Designing an antibody Fv against a bacterial SH3 domain-containing protein

Target sequence: MQNNSQNRTPRPDVKEAPVKQPVSEKPFIGVVTDCLRLNVRKEPDPDAPVVAIVDALTQVDVDMEGSTELFCKVRTSDGIEGFCMKKYIQLRR

Starting antibody: VH: DVQLQESGPGLVKPSQSLSLTCSVTGYSIDGEQVWNWIRQFPGNKLEWMGYIYPGGVTDYNPSLKNRVSITRDTSKNQFFLKLNSVTAEDTARYYCTRFTMKDSYWGQGTLVTVSA VL: DIVMTQSQKFMSTSVGDRVSITCKASQNVLLLLAWYQQKPGQSPKLLIYSITKRYTGVPDRFTGSGSGTDFTLTINNMKSEDLADYFCQQLLSTPFTFGAGTKLELK

Here is the predicted structure of the unmutated complex.
Amino acid sequence: MQNNSQNRTPRPDVKEAPVKQPVSEKPFIGVVTDCLRLNVRKEPDPDAPVVAIVDALTQVDVDMEGSTELFCKVRTSDGIEGFCMKKYIQLRR
Amino acid sequence: DVQLQESGPGLVKPSQSLSLTCSVTGYSIDGEQVWNWIRQFPGNKLEWMGYIYPGGVTDYNPSLKNRVSITRDTSKNQFFLKLNSVTAEDTARYYCTRFTMKDSYWGQGTLVTVSA
Amino acid sequence: DIVMTQSQKFMSTSVGDRVSITCKASQNVLLLLAWYQQKPGQSPKLLIYSITKRYTGVPDRFTGSGSGTDFTLTINNMKSEDLADYFCQQLLSTPFTFGAGTKLELK
Repeated sequence: MQNNSQNRTPRPDVKEAPVKQPVSEKPFIGVVTDCLRLNVRKEPDPDAPVVAIVDALTQVDVDMEGSTELFCKVRTSDGIEGFCMKKYIQLRR
Repeated sequence: DVQLQESGPGLVKPSQSLSLTCSVTGYSIDGEQVWNWIRQFPGNKLEWMGYIYPGGVTDYNPSLKNRVSITRDTSKNQFFLKLNSVTAEDTARYYCTRFTMKDSYWGQGTLVTVSA
Repeated sequence: DIVMTQSQKFMSTSVGDRVSITCKASQNVLLLLAWYQQKPGQSPKLLIYSITKRYTGVPDRFTGSGSGTDFTLTINNMKSEDLADYFCQQLLSTPFTFGAGTKLELK
């Protein structure tokens, strides 16, 4: 029922994409929720330029140390880095 | 809370363009949600026509892709439908909506009749 | 396009009955399946999202079930205010298609 399963390959509940691990930390995996489309922005600012768009249930890598109060720092499966509003990212480990 | 209201002419002549406005209150159309046009034909069939998404990104039903365009004016918090080259088969009630994964908001709908 | 099929256009029922309305998707829609209720003169109203989750204010006599391609909306203890058209919709991929609807009528 949910895209919230931690430690799973969530094929039935989450669109699969290649996920690239960050080289320096244990990355969290984030899943896009509560919206059908989500902007990936250049800066952690709702007015910042959009550099990519990800679909509902897409997995992204999350850099918790680079994240702010309102934005997750993410890396998409095709290697684009940016920031997504945290309210639309459900973290998994 | 979020409210959507359709407006526009209720009667359009064949071969002309149908143009509708959705006025939105209670939420910015530049938020991270999709803003749709949906129509309901006589006989109650519902057809998703397309959406506009923040940054002006659109996606359209392939059955309509050459005739439909959706645009927006974020300063007025409005988005628009244009449907070109209409025929009687385009007679329907037109709704604007906001979809998320866990809610959907619909306007009351506006009837558009295509007739000579 | 993902085709959503509601095989019954009309269903006759009585107050107090248990009613099940079915919807079949032409391919797996994951969790992105919603049910709507529509009464004459009104816009569709969301009943169920994510296959099984009741939207705010929806009575618990409405339940959603199923997975993948086969889905059911069940009304337990049917009430006269439940007479309406019911639609399923998939939200996995555009076009975000609807079923043709099921009209619930009194016997």

Antibody residues carry the prefix H: (heavy chain) or L: (light chain), and unprefixed residues belong to the target. Numbering runs sequentially along each chain. All structures and outcomes here are computed predictions, so real binding may differ.

The site spans strands and loops and mixes hydrophobic with polar side chains. In the starting model, Leu36 meets H:Val34, L:Leu91 and L:Phe96, while Leu57 meets L:Leu30 and L:Leu32. The second heavy-chain binding loop, CDR-H2, covers Arg37 and Ile53, and H:Met101 lies along Thr33 to Cys35. H:Glu32 hydrogen-bonds to Asn39, rests against Tyr88 and forms a salt bridge with Arg41. Each variant is built from and compared with the reference, the best design so far.

1. L:Leu92Gln changes a CDR-L3 leucine that has no lasting contact with the target. The edit is predicted to be neutral and is not kept. Glutamine finds no partner either, which probably explains why the added polarity matters little.

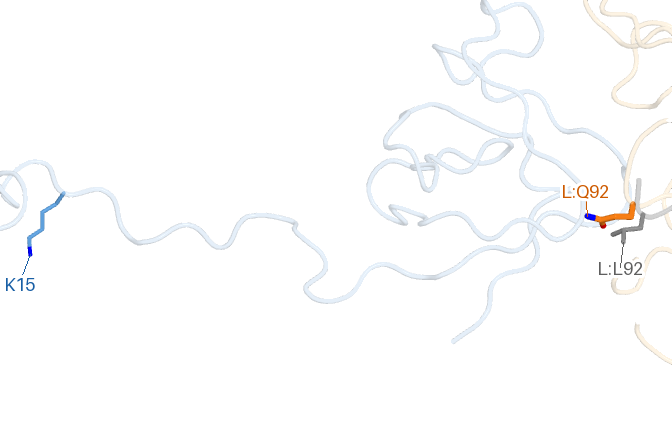
L:Leu92Gln is shown with Lys15, with the old side chain in gray, the new one in orange and the target in blue. Dashes in these pictures mark polar contacts in a single prediction; the description keeps to bonds found in a majority of the models.

2. H:Tyr51Trp/L:Phe96Ile replaces a tyrosine that lies against Arg37 and hydrogen-bonds to it, and a phenylalanine that contacts Leu36. The modelled interaction is about as strong as before, so the reference stands. The pose shifts: tryptophan covers Leu36 and Arg37 without the hydrogen bond, and isoleucine loses touch with the target. The larger ring may make up for what is lost.

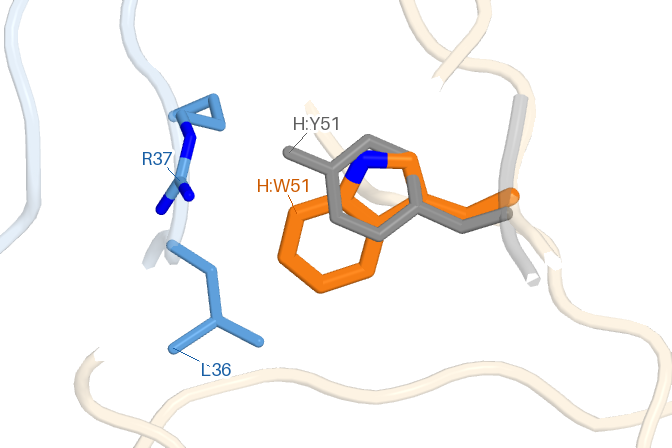
H:Tyr51Trp is shown with target Leu36 and Arg37.

3. H:Asp30Thr removes a charge from a CDR-H1 position that does not engage the target. Predicted stability is essentially unchanged, and the edit is dropped. Threonine also stays clear of the target, so there seems to be little to gain or lose.

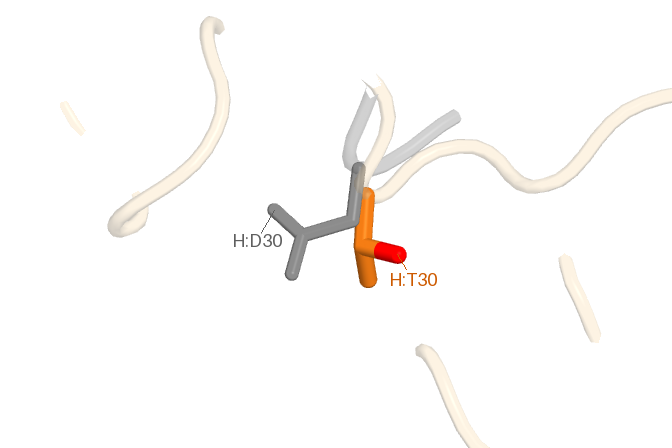
H:Asp30Thr is shown with no target residue near enough to draw.

4. L:Leu30Pro/L:Lys53Leu alters a leucine that rests on Leu57 and a lysine outside the interface. The pair is predicted to be neutral and is not carried forward. Proline only grazes Leu57, and the new leucine makes no regular contact. Neighboring L:Leu31 now meets Leu57, plausibly preserving its hydrophobic cover.

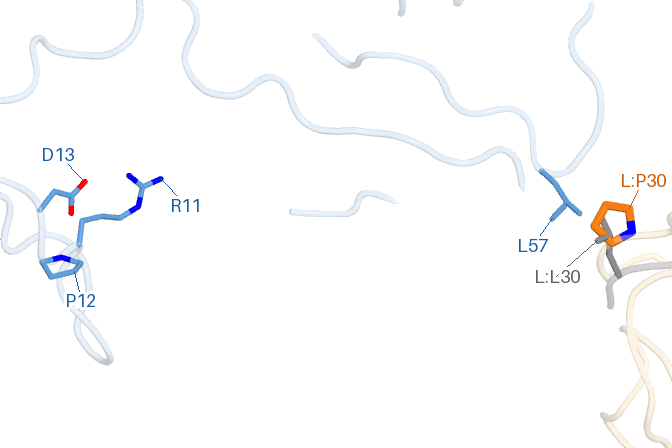
L:Leu30Pro appears with target Arg11, Pro12, Asp13 and Leu57.

5. H:Tyr53Asp/L:Leu32Val shrinks two interface residues. The tyrosine contacts Arg37, Asn39 and Ile53 and hydrogen-bonds to the backbone from Arg37 to Asn39, while the leucine touches Leu57. This variant is predicted to destabilize the complex and is discarded. Its pose is too uncertain for contacts to be read. A short, charged aspartate may cover Ile53 poorly, but the valine could also contribute.

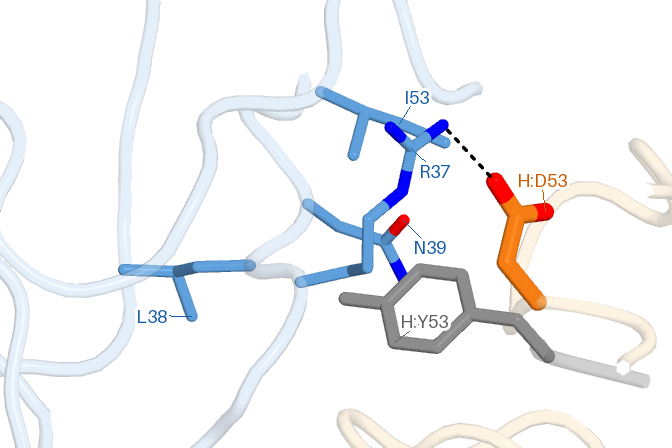
H:Tyr53Asp is drawn with target Arg37, Leu38, Asn39 and Ile53.

6. H:Tyr51Gln/H:Val57Ile changes the tyrosine bonded to Arg37 and the valine that sits against Ile53. The modelled interaction gets weaker, leaving the reference in place. No reliable binding geometry emerges. Since tryptophan is tolerated at H:51, losing the aromatic face beside Arg37 is a reasonable suspect, although crowding by isoleucine cannot be excluded.

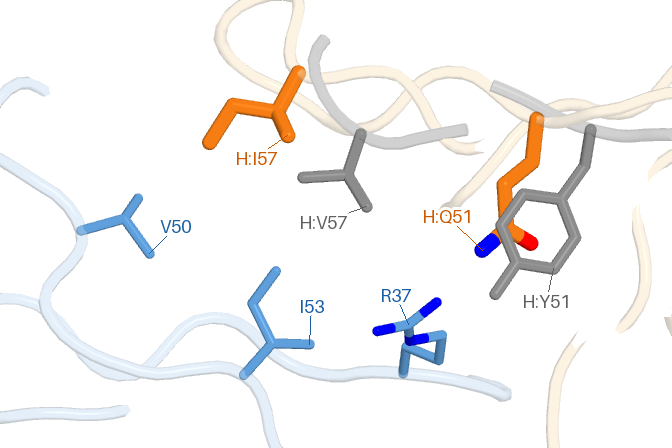
H:Tyr51Gln/H:Val57Ile is shown with target Arg37, Val50 and Ile53.

7. H:Met101Asn/L:Leu31Tyr replaces the CDR-H3 methionine lying across Thr33, Asp34, Cys35 and Ala56, along with a leucine that has no consistent partner. The combination is predicted to be deleterious and is set aside. The antibody cannot be placed with confidence. Asparagine may lack the reach and nonpolar surface of methionine, or the bulky tyrosine may fit badly.

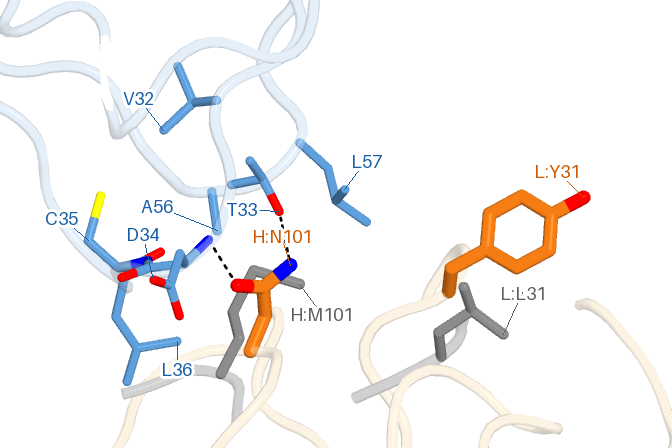
H:Met101Asn/L:Leu31Tyr appears with target Val32 to Leu36, Ala56 and Leu57.

8. H:Pro54Asp/L:Leu92Lys puts charges in place of a proline that just brushes Asn39 and a leucine with no lasting contact. The modelled interaction gets much stronger, and this variant becomes the reference. Aspartate hydrogen-bonds to Asn39 and forms a salt bridge with Arg41, while lysine has no steady partner. H:Met101 also trades Asp34 for Leu57. A carboxylate complements both an amide and an arginine, making it the likelier cause, though neither edit is tested alone.

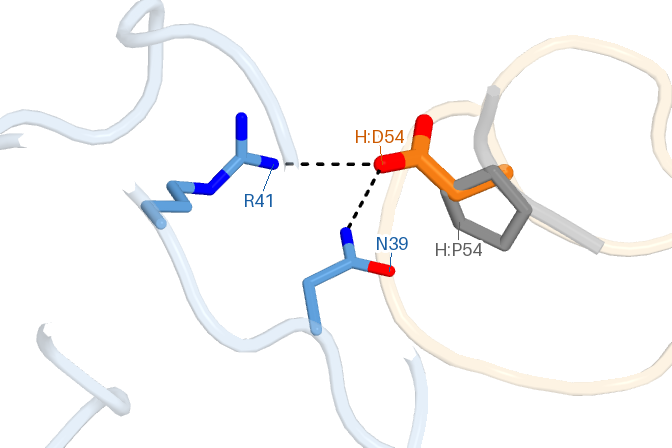
H:Pro54Asp is drawn with target Asn39 and Arg41.

9. H:Tyr53Leu replaces the ring that, in this reference, contacts Arg37, Asn39 and Ile53 and hydrogen-bonds to Asn39. The edit is predicted to stabilize the complex and is carried forward. Leucine keeps the contacts with Arg37 and Ile53 but leaves Asn39, which gains a hydrogen bond with the H:Asp54 backbone. H:Glu32 loses contacts with Asn39 and meets Met85 and Tyr88. Leucine probably supplies enough nonpolar bulk while letting its neighbors settle differently.

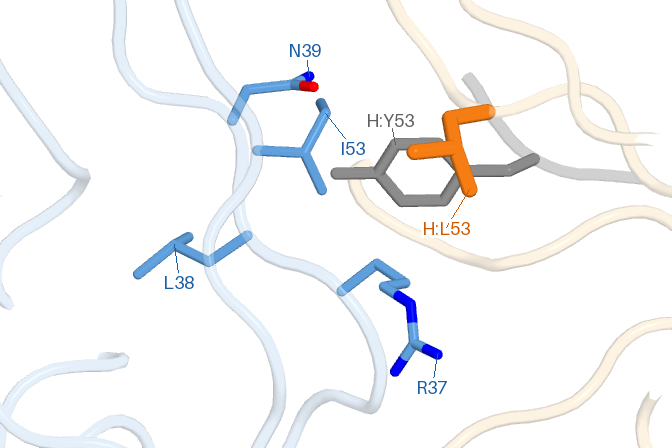
H:Tyr53Leu is shown with target Arg37, Leu38, Asn39 and Ile53.

10. H:Asp30Glu/H:Leu53Ala lengthens an acid near the like-charged Asp47 and trims the leucine on Arg37 and Ile53. The predicted effect is strongly deleterious, so both edits are rejected. Neither new residue holds a contact with the target. H:Val34 also leaves Leu36, and the H:Asp54 backbone bond to Asn39 disappears. Alanine is probably too small to span Arg37 and Ile53, though glutamate may share the blame.

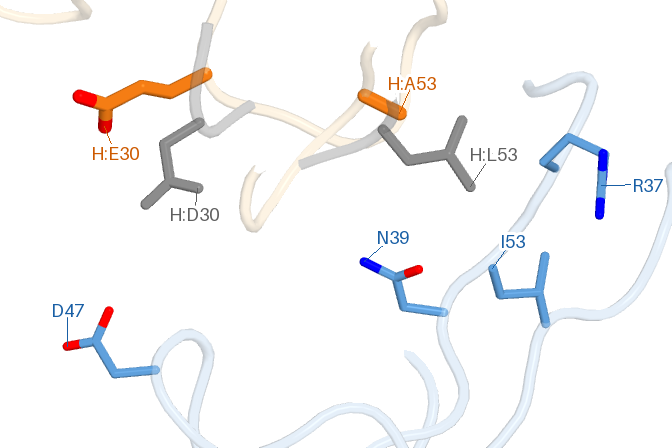
H:Asp30Glu/H:Leu53Ala appears with target Arg37, Asn39, Asp47 and Ile53.

11. H:Gly55Pro/H:Val57Ala changes a glycine at the fringe of Asn39, Arg41 and Val50, and a valine touching Val50 and Ile53. Modelled strength hardly moves, and the reference is retained. Proline now rests on Val50, whereas alanine scarcely reaches Ile53. H:Leu53 leaves Arg37, and Asn39 loses a hydrogen bond with H:Asp54 but bonds again to H:Glu32. These gains and losses may cancel.

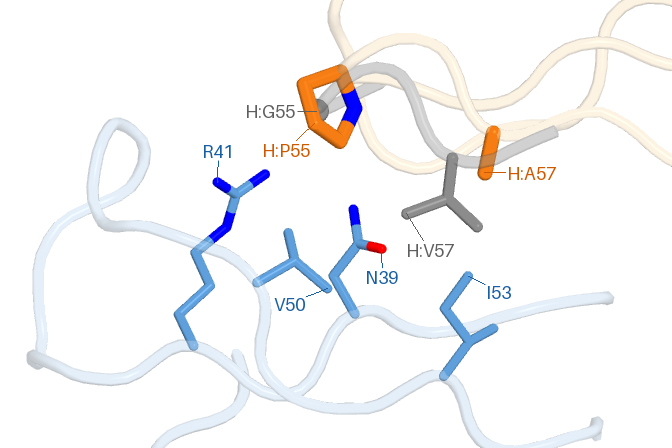
H:Gly55Pro/H:Val57Ala is drawn with target Asn39, Arg41, Val50 and Ile53.

12. H:Gly31Pro/H:Gln33Tyr edits both neighbors of H:Glu32: a glycine without a target partner and a glutamine that skims Tyr88. The pair is predicted to be beneficial and joins the reference. Neither new side chain engages the target steadily, so their own contacts do not explain the gain. H:Glu32, however, now lies against Leu38 and Asn39 and hydrogen-bonds to Asn39, while H:Asp54 loses such a bond. The edits may shape or stiffen the loop so that it presents the glutamate better.

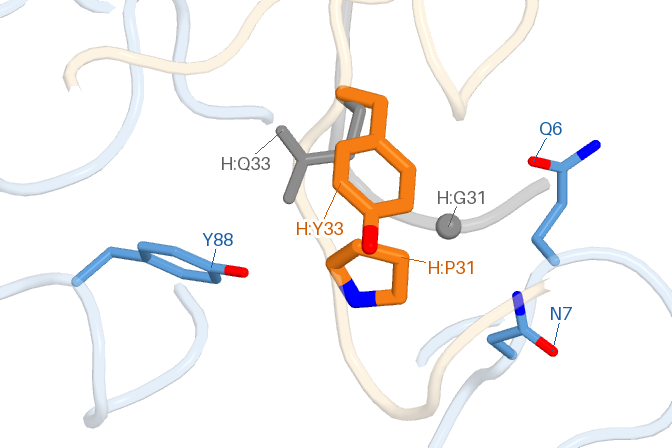
H:Gly31Pro/H:Gln33Tyr is shown with target Gln6, Asn7 and Tyr88, with the old antibody overlaid on the new pose.

13. H:Asp30Thr/H:Val57Asn replaces an aspartate now at the edge of Lys87 and Tyr88, and the valine on Ile53. The prediction is neutral, and neither edit is kept. Threonine makes no lasting contact, while asparagine still leans on Ile53, suggesting that this contact does not demand a strictly hydrophobic residue.

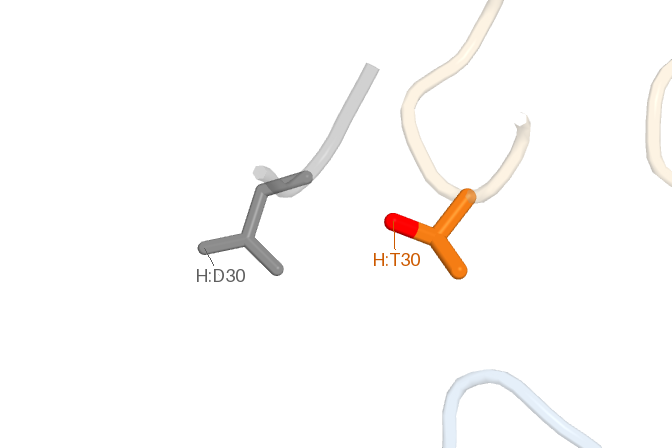
H:Asp30Thr is shown with the old antibody overlaid on the new pose and no target residue near enough to draw.

14. L:Leu91Met/L:Ser93Gln changes a leucine against Leu36 and a serine in marginal contact with Arg37. The modelled interaction stays about the same, as does the choice of reference. Methionine takes over the Leu36 contact, and glutamine is still only just within reach of Arg37. One hydrophobic side chain apparently substitutes for the other.

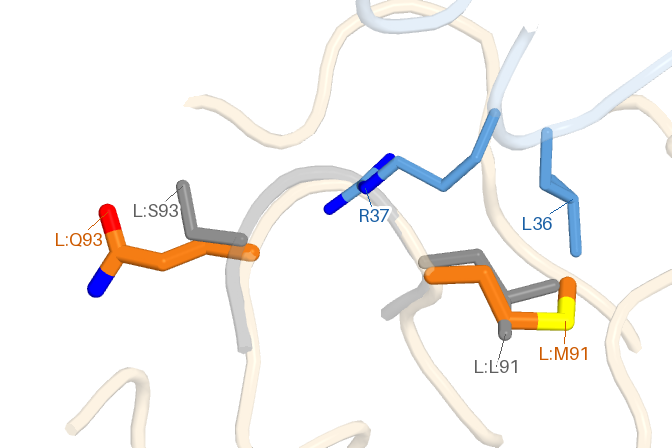
L:Leu91Met/L:Ser93Gln appears with target Leu36 and Arg37.

15. H:Asp30Thr, alone on the current reference, replaces the aspartate that grazes Lys87 and Tyr88. It is predicted to be neutral and is not adopted. Threonine forms no persistent contact, which suggests that the aspartate's glancing ones contribute little.

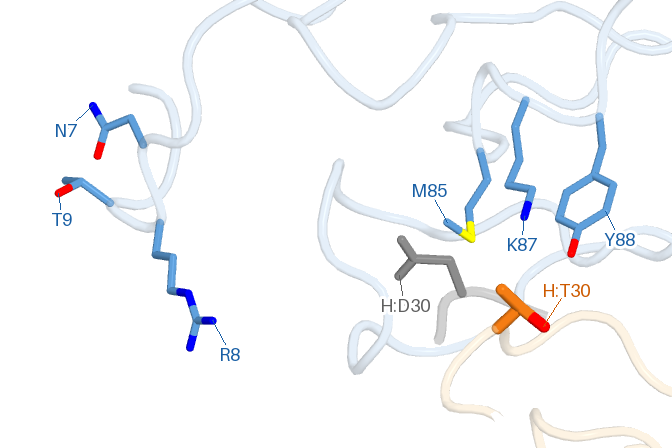
H:Asp30Thr is drawn with target Asn7 to Thr9, Met85, Lys87 and Tyr88.

The best design overall is variant 12, which carries H:Gly31Pro/H:Gln33Tyr/H:Tyr53Leu/H:Pro54Asp/L:Leu92Lys. Its interface is modelled with confidence, and its predicted interaction is much stronger than that of the starting antibody.

Final antibody: VH: DVQLQESGPGLVKPSQSLSLTCSVTGYSIDPEYVWNWIRQFPGNKLEWMGYILDGGVTDYNPSLKNRVSITRDTSKNQFFLKLNSVTAEDTARYYCTRFTMKDSYWGQGTLVTVSA VL: DIVMTQSQKFMSTSVGDRVSITCKASQNVLLLLAWYQQKPGQSPKLLIYSITKRYTGVPDRFTGSGSGTDFTLTINNMKSEDLADYFCQQLKSTPFTFGAGTKLELK

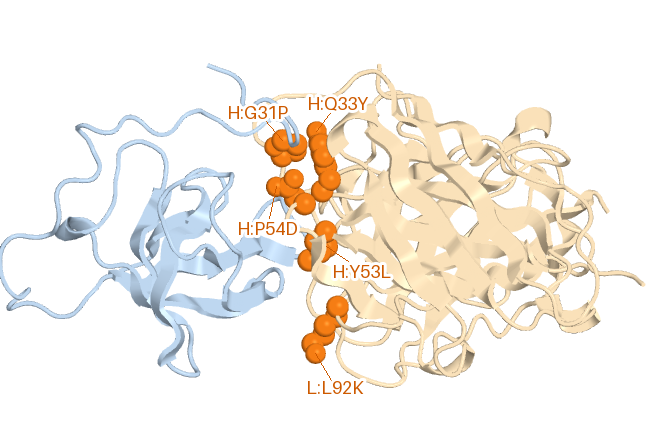
The whole final complex is shown with the target in pale blue, the antibody in pale orange and the side chains that differ from the start as orange spheres.

Against this target, the predictions favor hydrophobic cover over Leu36, Ile53 and Leu57. In the final model, H:Val34, H:Phe99 and L:Leu91 surround Leu36, the leucines at L:30 to L:32 cover Leu57, and H:Met101 stretches from Thr33 to Cys35 and Leu57. Beside Arg37, they favor an aromatic residue at H:51 and a medium-sized nonpolar one at H:53 that also reaches Ile53. Leucine at H:53 is the only predicted gain traced to a single edit.

Around Asn39 and Arg41, the predictions favor acidic hydrogen-bond acceptors. H:Glu32 holds Asn39 in the final model, flanked by proline and tyrosine. Aspartate at H:54 arrives with the largest gain, but its contacts are not steady in the final model, and its companion L:Lys92 ends up bonding to Arg37 through its backbone, so the credit remains shared.

Positions H:30, H:57 and L:93 tolerate some changes without predicted benefit. What the predictions advise against is a small or polar replacement for the bulky side chains at H:51, H:53 and H:101, bearing in mind that each such edit is seen only alongside another.